Side-chain changes in an antibody Fv designed against ParA

The target was the chromosome partitioning protein ParA from Gammaproteobacteria, possibly a single domain of it: MPEQQLRAQLEALQQTLDDPEFDLSAEERRSLEELANNLEARLLVSEANEESVADPSLADGINLLVEDFAERYPTLSATLRNVVQTLSNMGI

The starting binder was an antibody Fv, made of heavy-chain and light-chain variable domains: VH: QVQLVQSGAEVKKPGSSVKVSCKASGGDFDYQLIHWVRQAPGQGLEWIGRILPFYDLINYNQKFKGRATITADKSTSTAYMELSSLRSEDTAVYYCARLPSFYLPNRGYWGQGTLVTVSS VL: QIQLTQSPSSLSASVGDRVTITCSASSSISYLYWYQQKPGKAPKAWIYYTSKLFSGVPSRFSGSGSGTDYTLTISSLQPEDFATYYCQQDDSLPLTFGGGTKVEIK

Structure prediction before any mutation:
Amino acid sequence: MPEQQLRAQLEALQQTLDDPEFDLSAEERRSLEELANNLEARLLVSEANEESVADPSLADGINLLVEDFAERYPTLSATLRNVVQTLSNMGI
Amino acid sequence: QVQLVQSGAEVKKPGSSVKVSCKASGGDFDYQLIHWVRQAPGQGLEWIGRILPFYDLINYNQKFKGRATITADKSTSTAYMELSSLRSEDTAVYYCARLPSFYLPNRGYWGQGTLVTVSS
Amino acid sequence: QIQLTQSPSSLSASVGDRVTITCSASSSISYLYWYQQKPGKAPKAWIYYTSKLFSGVPSRFSGSGSGTDYTLTISSLQPEDFATYYCQQDDSLPLTFGGGTKVEIK
Repeated sequence: MPEQQLRAQLEALQQTLDDPEFDLSAEERRSLEELANNLEARLLVSEANEESVADPSLADGINLLVEDFAERYPTLSATLRNVVQTLSNMGI
Repeated sequence: QVQLVQSGAEVKKPGSSVKVSCKASGGDFDYQLIHWVRQAPGQGLEWIGRILPFYDLINYNQKFKGRATITADKSTSTAYMELSSLRSEDTAVYYCARLPSFYLPNRGYWGQGTLVTVSS
Repeated sequence: QIQLTQSPSSLSASVGDRVTITCSASSSISYLYWYQQKPGKAPKAWIYYTSKLFSGVPSRFSGSGSGTDYTLTISSLQPEDFATYYCQQDDSLPLTFGGGTKVEIK
């Protein structure tokens, strides 16, 4: 079920990228898109039973976005925090 | 946003090889999952394989039994698909694509296609 | 590998008709994707997660289904909807597509 949770969290991120009510800078939009791509890449490697390559910069990058959005978009910040937790629960 | 631009049409003889290129722009190529799909004239879509460039993770449709070779050059943001031992049945439009996935469903970008004609 | 069987292979319909296309999987899958393709063009992503519309897809399109049986429905066919529709699964490799359903003007 953590895969279903992560799918739902990533869908929420994609909806944010498409929502005109979110006033995202070009840099913020790029950061969220790169996060989504990196997450998919890590999941595909894990599913292939390839030796996992630790990437502590992924968790660090997500946590910076959590902080950046905490006041302006608290629901987005909470979703990003939940992504970090879900990845941790999956051992990624 | 993301664009996939493919190399031009090719005419090949049976038994030869073809290498189709797919240049990506407007994104972080290294983490983008690039698929190869072909469509024979008047026929449906057939998946050839995919590559994840950062990890060099490649999956092939077993139907192509080592005839297909998928690679990527991260420095040029270009994916390649080479098909060897060509037969007339390999005549098709070859597409590269970012397909929707379970985790990232909002990915649906296709290259313009490359017609490969195999005839004697 | 999971085979997808689309039905019908082609159909003729009039503007305003309700159209239903089916896609049957040889084994249970979690989600289905749909594409629209017009002649001479690459396919376009149309429906994801069985029932969710891609951005820009008109609300007259809907998707449903579970397990092995899935449908795409157009509630009131419009001139721009005449195309070939393909279903696709990614539940297991290799990725497979249905054979397509060509929707033609009557």

The site was mostly helical. On the target, Asn37 and the acidic Glu40 and Glu47 lay beside a nonpolar patch of Ala41, Leu44 and Val45, while Arg7 and Gln14 came from nearer the N-terminus. Residues are numbered sequentially along each chain, without an antibody numbering scheme.

Every structure and outcome here was predicted, and none was measured. Each variant was made from, and compared with, the best design so far, called the reference.

Heavy-chain D28H changed a CDR-H1 aspartate that touched target Glu34 and hydrogen-bonded to Asn37. The variant ranked about the same, and the reference stayed. His28 kept only the Glu34 contact, suggesting that the hydrogen bond contributed little.

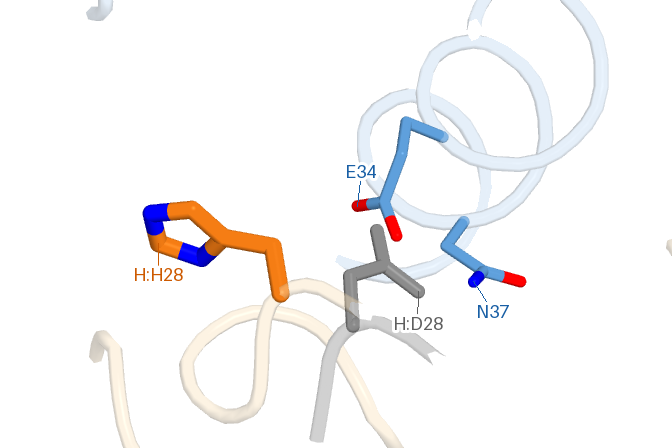
Heavy-chain D28H is shown with the old side chain in gray, the new one in orange, and target Glu34 and Asn37 in blue. Each close-up shows one of several predicted models, with close polar atoms joined by dashes; the description keeps to bonds found in a majority of the models.

Heavy-chain Y31Q removed a CDR-H1 ring that lay against target Asn37, Asn38 and Ala41. It ranked worse. The glutamine could not be placed reliably, but it may have been too small to cover that stretch of helix.

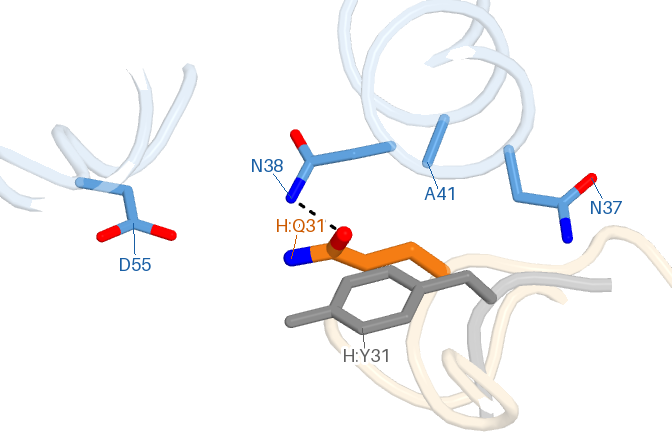
Heavy-chain Y31Q is shown with target Asn37, Asn38, Ala41 and Asp55.

In CDR-H3, heavy-chain Y103F took the hydroxyl from a tyrosine that touched target Arg7 and Leu43 and hydrogen-bonded to Glu47. The ranking worsened, and no dependable pose emerged. Since the ring was retained, the hydroxyl probably helped to seat it among charged neighbours.

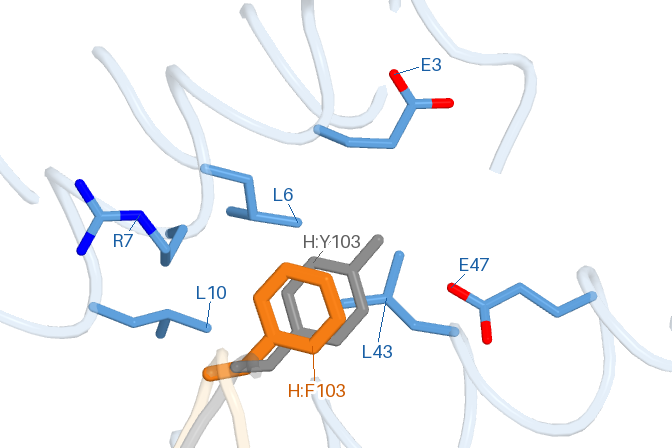
Heavy-chain Y103F is overlaid on the reference pose, near target Arg7, Leu10, Leu43 and Glu47.

Heavy-chain L104K put a charge in place of a CDR-H3 leucine resting on target Ala36 and Glu40. This variant ranked worse. Its geometry was uncertain, but despite the nearby acid, the position seemed to call for nonpolar packing.

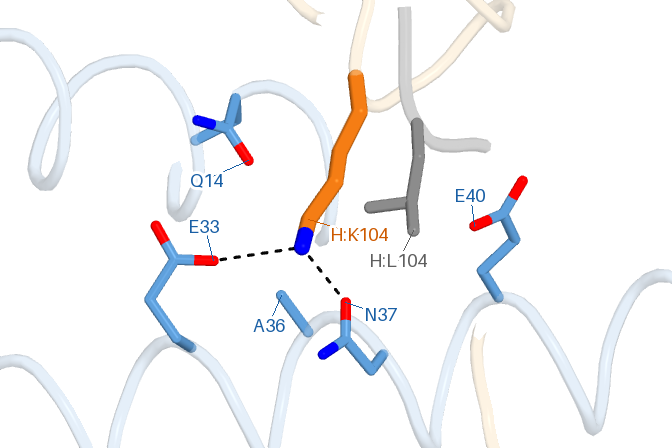
Heavy-chain L104K is shown with target Gln14, Ala36, Asn37 and Glu40.

Heavy-chain F102K replaced a CDR-H3 phenylalanine that leaned on target Gln4 and Arg7. It ranked better and became the reference. Lys102 formed a salt bridge with target Glu47 and a backbone hydrogen bond with Arg7, and heavy-chain Tyr103 and Leu104 now reached target Leu44 and Gln14, respectively. The new charge pair likely helped outweigh contacts lost elsewhere.

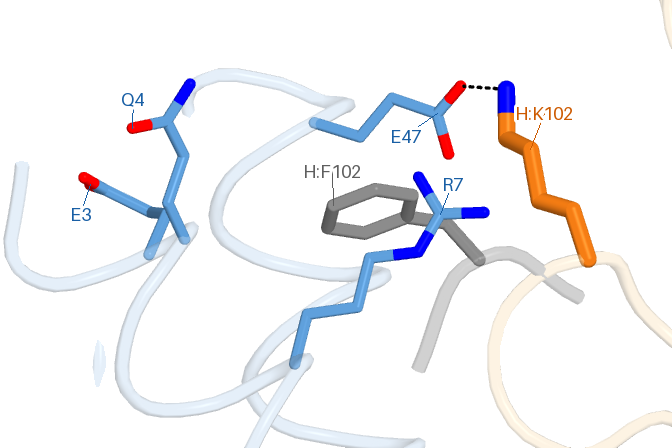
Heavy-chain F102K is shown with target Glu3, Gln4, Arg7 and Glu47.

Further along the loop, heavy-chain P105T replaced a proline that touched target Gln14. The variant ranked better, so Thr105 joined Lys102 in the reference. It made both backbone and side-chain hydrogen bonds to Gln14, although heavy-chain Arg98 lost its links to target Asn37 and Glu40. Proline has neither a backbone NH nor a hydroxyl, so threonine was plausibly the better partner for an amide.

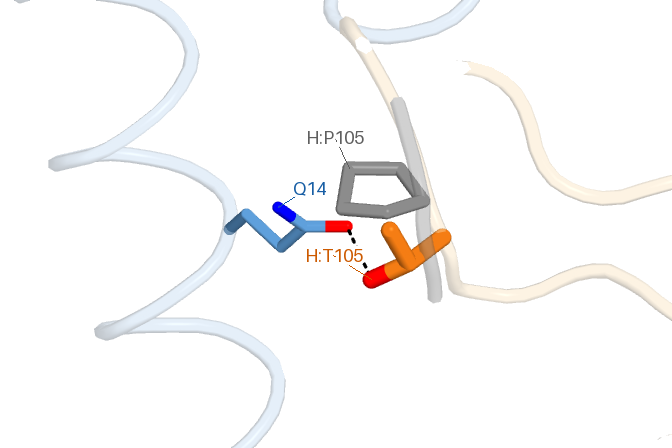
Heavy-chain P105T is shown beside target Gln14.

Heavy-chain K102D reversed the charge of the lysine that bonded to target Arg7 and paired with Glu47. It ranked far worse and gave no trustworthy pose. Aspartate would be expected to repel Glu47, so the results with phenylalanine, lysine and aspartate together pointed to a preference for positive charge.

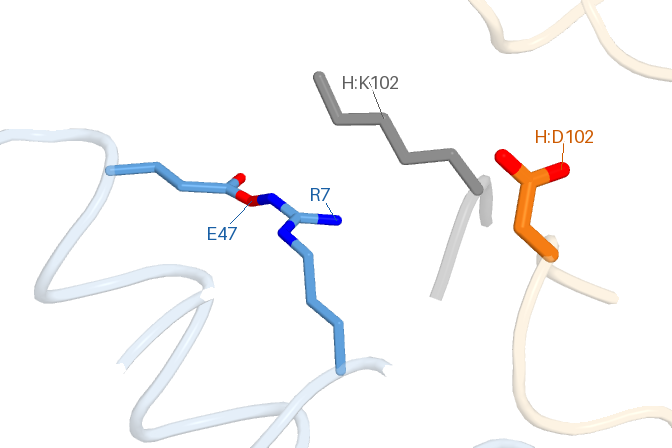
Heavy-chain K102D is shown with target Arg7 and Glu47.

Heavy-chain Y31W enlarged the ring lying on target Asn37, Asn38 and Ala41. The result ranked worse than the reference. Trp31 touched the same residues, but in heavy-chain CDR-H2, Leu52 lost target Leu44 and Tyr55 lost target Ala41. The broader ring may have disturbed its neighbours' packing.

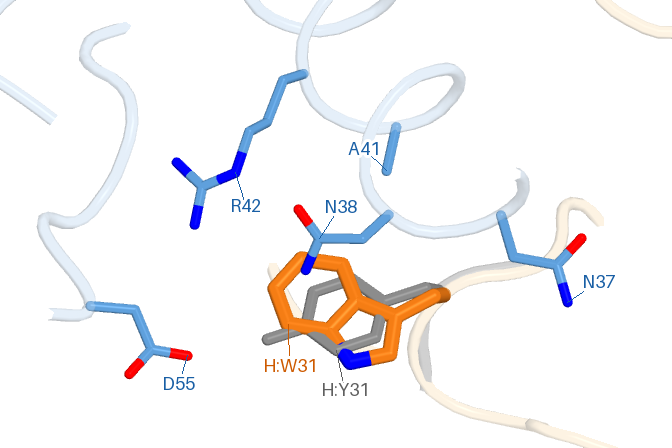
Heavy-chain Y31W is shown with target Asn37, Asn38, Ala41 and Arg42.

Heavy-chain L104I substituted an isomer for the leucine, which by now touched target Gln14, Ala36 and Glu40. It ranked worse. Ile104 kept those contacts and added target Leu10, but heavy-chain Thr105 lost its hydrogen bonds to Gln14. Branching closer to the backbone perhaps shifted the loop, costing more than the added contact returned.

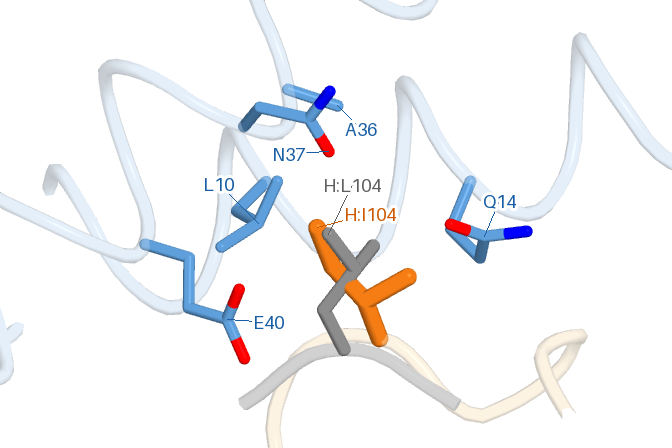
Heavy-chain L104I is shown with target Leu10, Gln14, Ala36 and Glu40.

Heavy-chain D30T altered a CDR-H1 residue with no lasting hold on the target. The ranking was essentially unchanged, and the change was not kept. Thr30 made no stable contact either, and gains and losses at other positions apparently balanced.

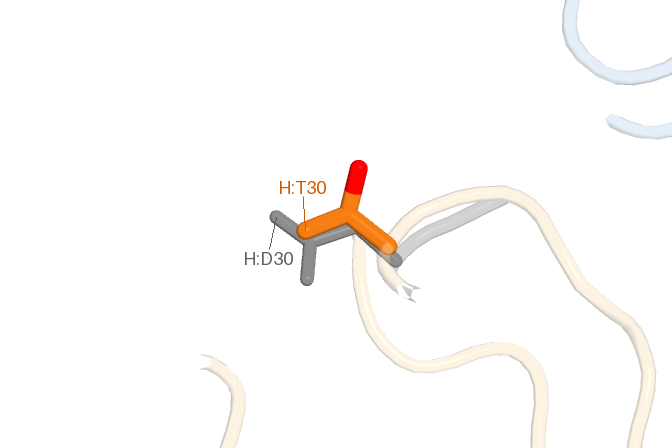
Heavy-chain D30T is shown with no target residue close enough to draw.

Heavy-chain S101R put a long cation in place of a CDR-H3 serine hydrogen-bonded to target Glu40. This variant ranked far worse. Arg101 did form a salt bridge with Glu40, but heavy-chain Lys102 lost its own with target Glu47, and heavy-chain Tyr103 and Leu104 came away from target Leu44 and Gln14. Making room for arginine probably displaced the rest of the loop, so matching the charge was not enough.

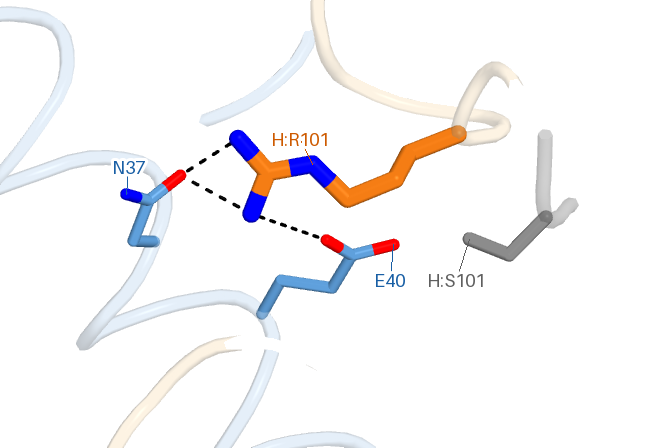
Heavy-chain S101R is shown with target Asn37 and Glu40.

Heavy-chain Y103K replaced the ring that now sat against target Arg7, Glu40, Leu43 and Leu44. It ranked far worse. The lysine's placement was unresolved, but a flexible, charged chain would presumably cover the leucines poorly and might repel Arg7.

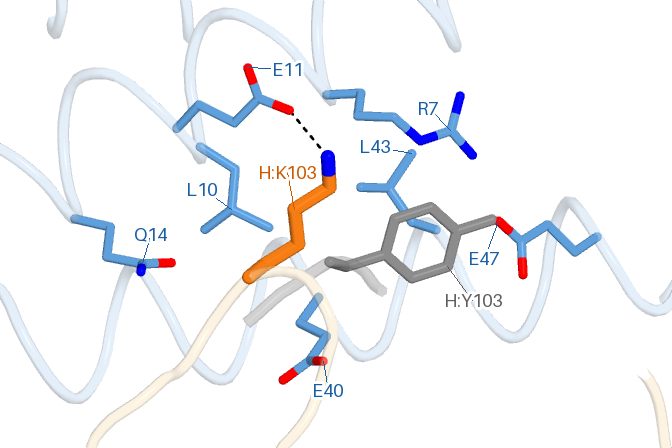
Heavy-chain Y103K is shown with target Arg7, Glu40, Leu43 and Glu47.

Heavy-chain D28Y brought a ring to the position where aspartate touched target Glu34 and hydrogen-bonded to Asn37. The variant ranked about level with the reference and was set aside. Tyr28 touched only Glu34, while heavy-chain Arg98 regained target Asn37 and Glu40. As with histidine, the aspartate's hydrogen bond appeared dispensable.

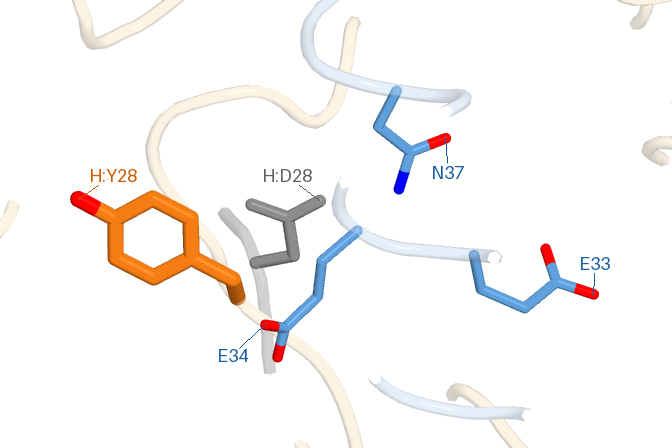
Heavy-chain D28Y is shown with target Glu33, Glu34 and Asn37.

In CDR-H2, heavy-chain F54I replaced a phenylalanine that met Val53 in a target loop. The ranking hardly moved, and Phe54 stayed. Ile54 had no persistent target contact, which suggested that packing on Val53 from this position was worth little.

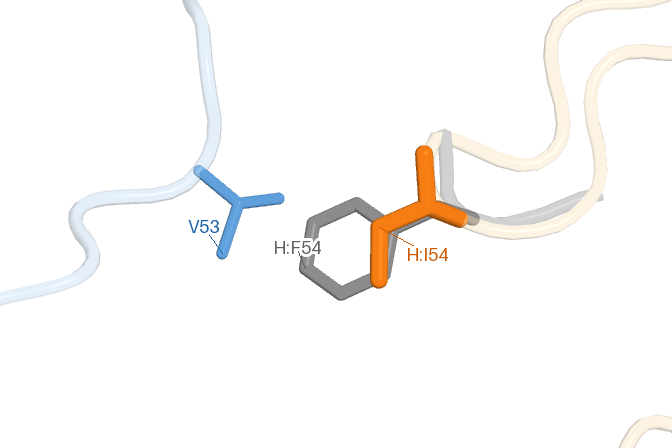
Heavy-chain F54I is shown beside target Val53.

Light-chain T50A trimmed a CDR-L2 threonine that made no regular contact with the target. It ranked better and was carried into the reference. Ala50 did not engage the target either, but light-chain Tyr31, in CDR-L1, now lay against target Arg7 and hydrogen-bonded to it. The benefit was probably indirect, with the smaller residue leaving that tyrosine room to settle.

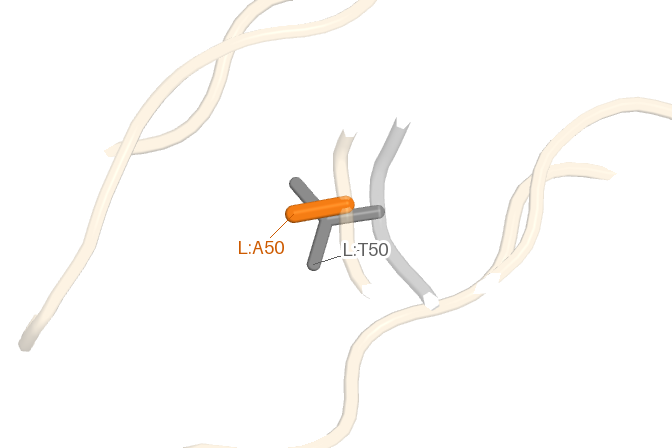
Light-chain T50A is shown with no target residue within drawing range.

Heavy-chain Y31R exchanged the ring on target Asn37, Asn38 and Ala41 for arginine. It ranked about the same, leaving the reference in place. Arg31 kept both asparagines, lost Ala41 and formed a salt bridge with target Asp55. Its reach and new charge pair may have made up for the ring, in a way that the shorter glutamine and broader tryptophan had not in earlier references.

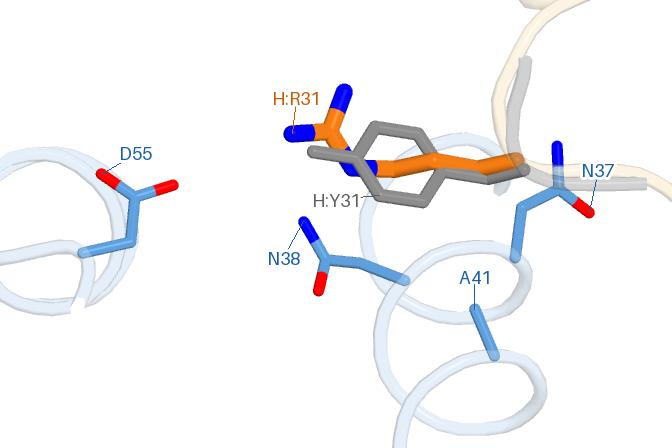
Heavy-chain Y31R is shown with target Asn37, Asn38, Ala41 and Asp55.

The best design overall carried heavy-chain F102K+P105T and light-chain T50A. It ranked far better than the start, and its interface was predicted with moderate confidence.

Its sequence was: VH: QVQLVQSGAEVKKPGSSVKVSCKASGGDFDYQLIHWVRQAPGQGLEWIGRILPFYDLINYNQKFKGRATITADKSTSTAYMELSSLRSEDTAVYYCARLPSKYLTNRGYWGQGTLVTVSS VL: QIQLTQSPSSLSASVGDRVTITCSASSSISYLYWYQQKPGKAPKAWIYYASKLFSGVPSRFSGSGSGTDYTLTISSLQPEDFATYYCQQDDSLPLTFGGGTKVEIK

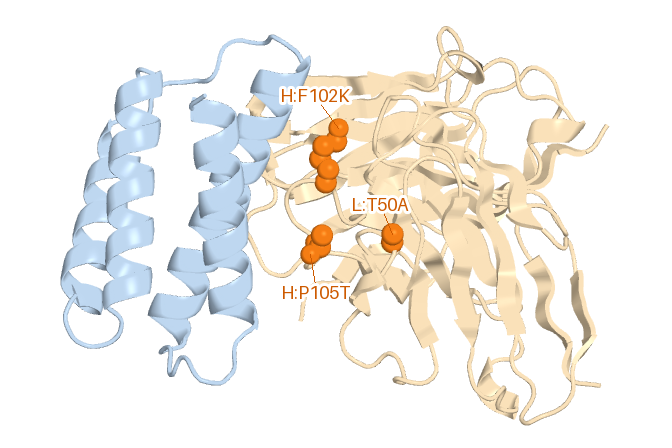
The final complex is shown with the target in pale blue, the binder in pale orange, and the side chains that differ from the start as orange spheres.

Against this target, the predictions favored an interface carried by heavy-chain CDR-H3. They preferred a small hydrogen-bonding residue at 101 for target Glu40, a positive charge at 102 for Glu47, and tyrosine, hydroxyl included, at 103 against Arg7, Leu43 and Leu44. Leucine suited 104, over target Ala36 and Glu40, and threonine at 105 supplied hydrogen bonds to Gln14. Outside that loop, they favored tyrosine or arginine at heavy-chain 31, along target Asn37 and Asn38, and a small residue at light-chain 50, with light-chain Tyr31 meeting target Arg7. Heavy-chain Leu33, Leu52, Tyr55 and Leu57 covered the nonpolar patch but were never varied, while heavy-chain 28, 30 and 54 tolerated the changes tried.

In the heavy chain, the predictions weighed most strongly against arginine at 101, an acid at 102 and lysine at 103. They also disfavored phenylalanine at 103, lysine or isoleucine at 104, and glutamine or tryptophan at 31. A new contact was not predicted to pay when it cost Lys102 its salt bridge or Thr105 its hydrogen bonds.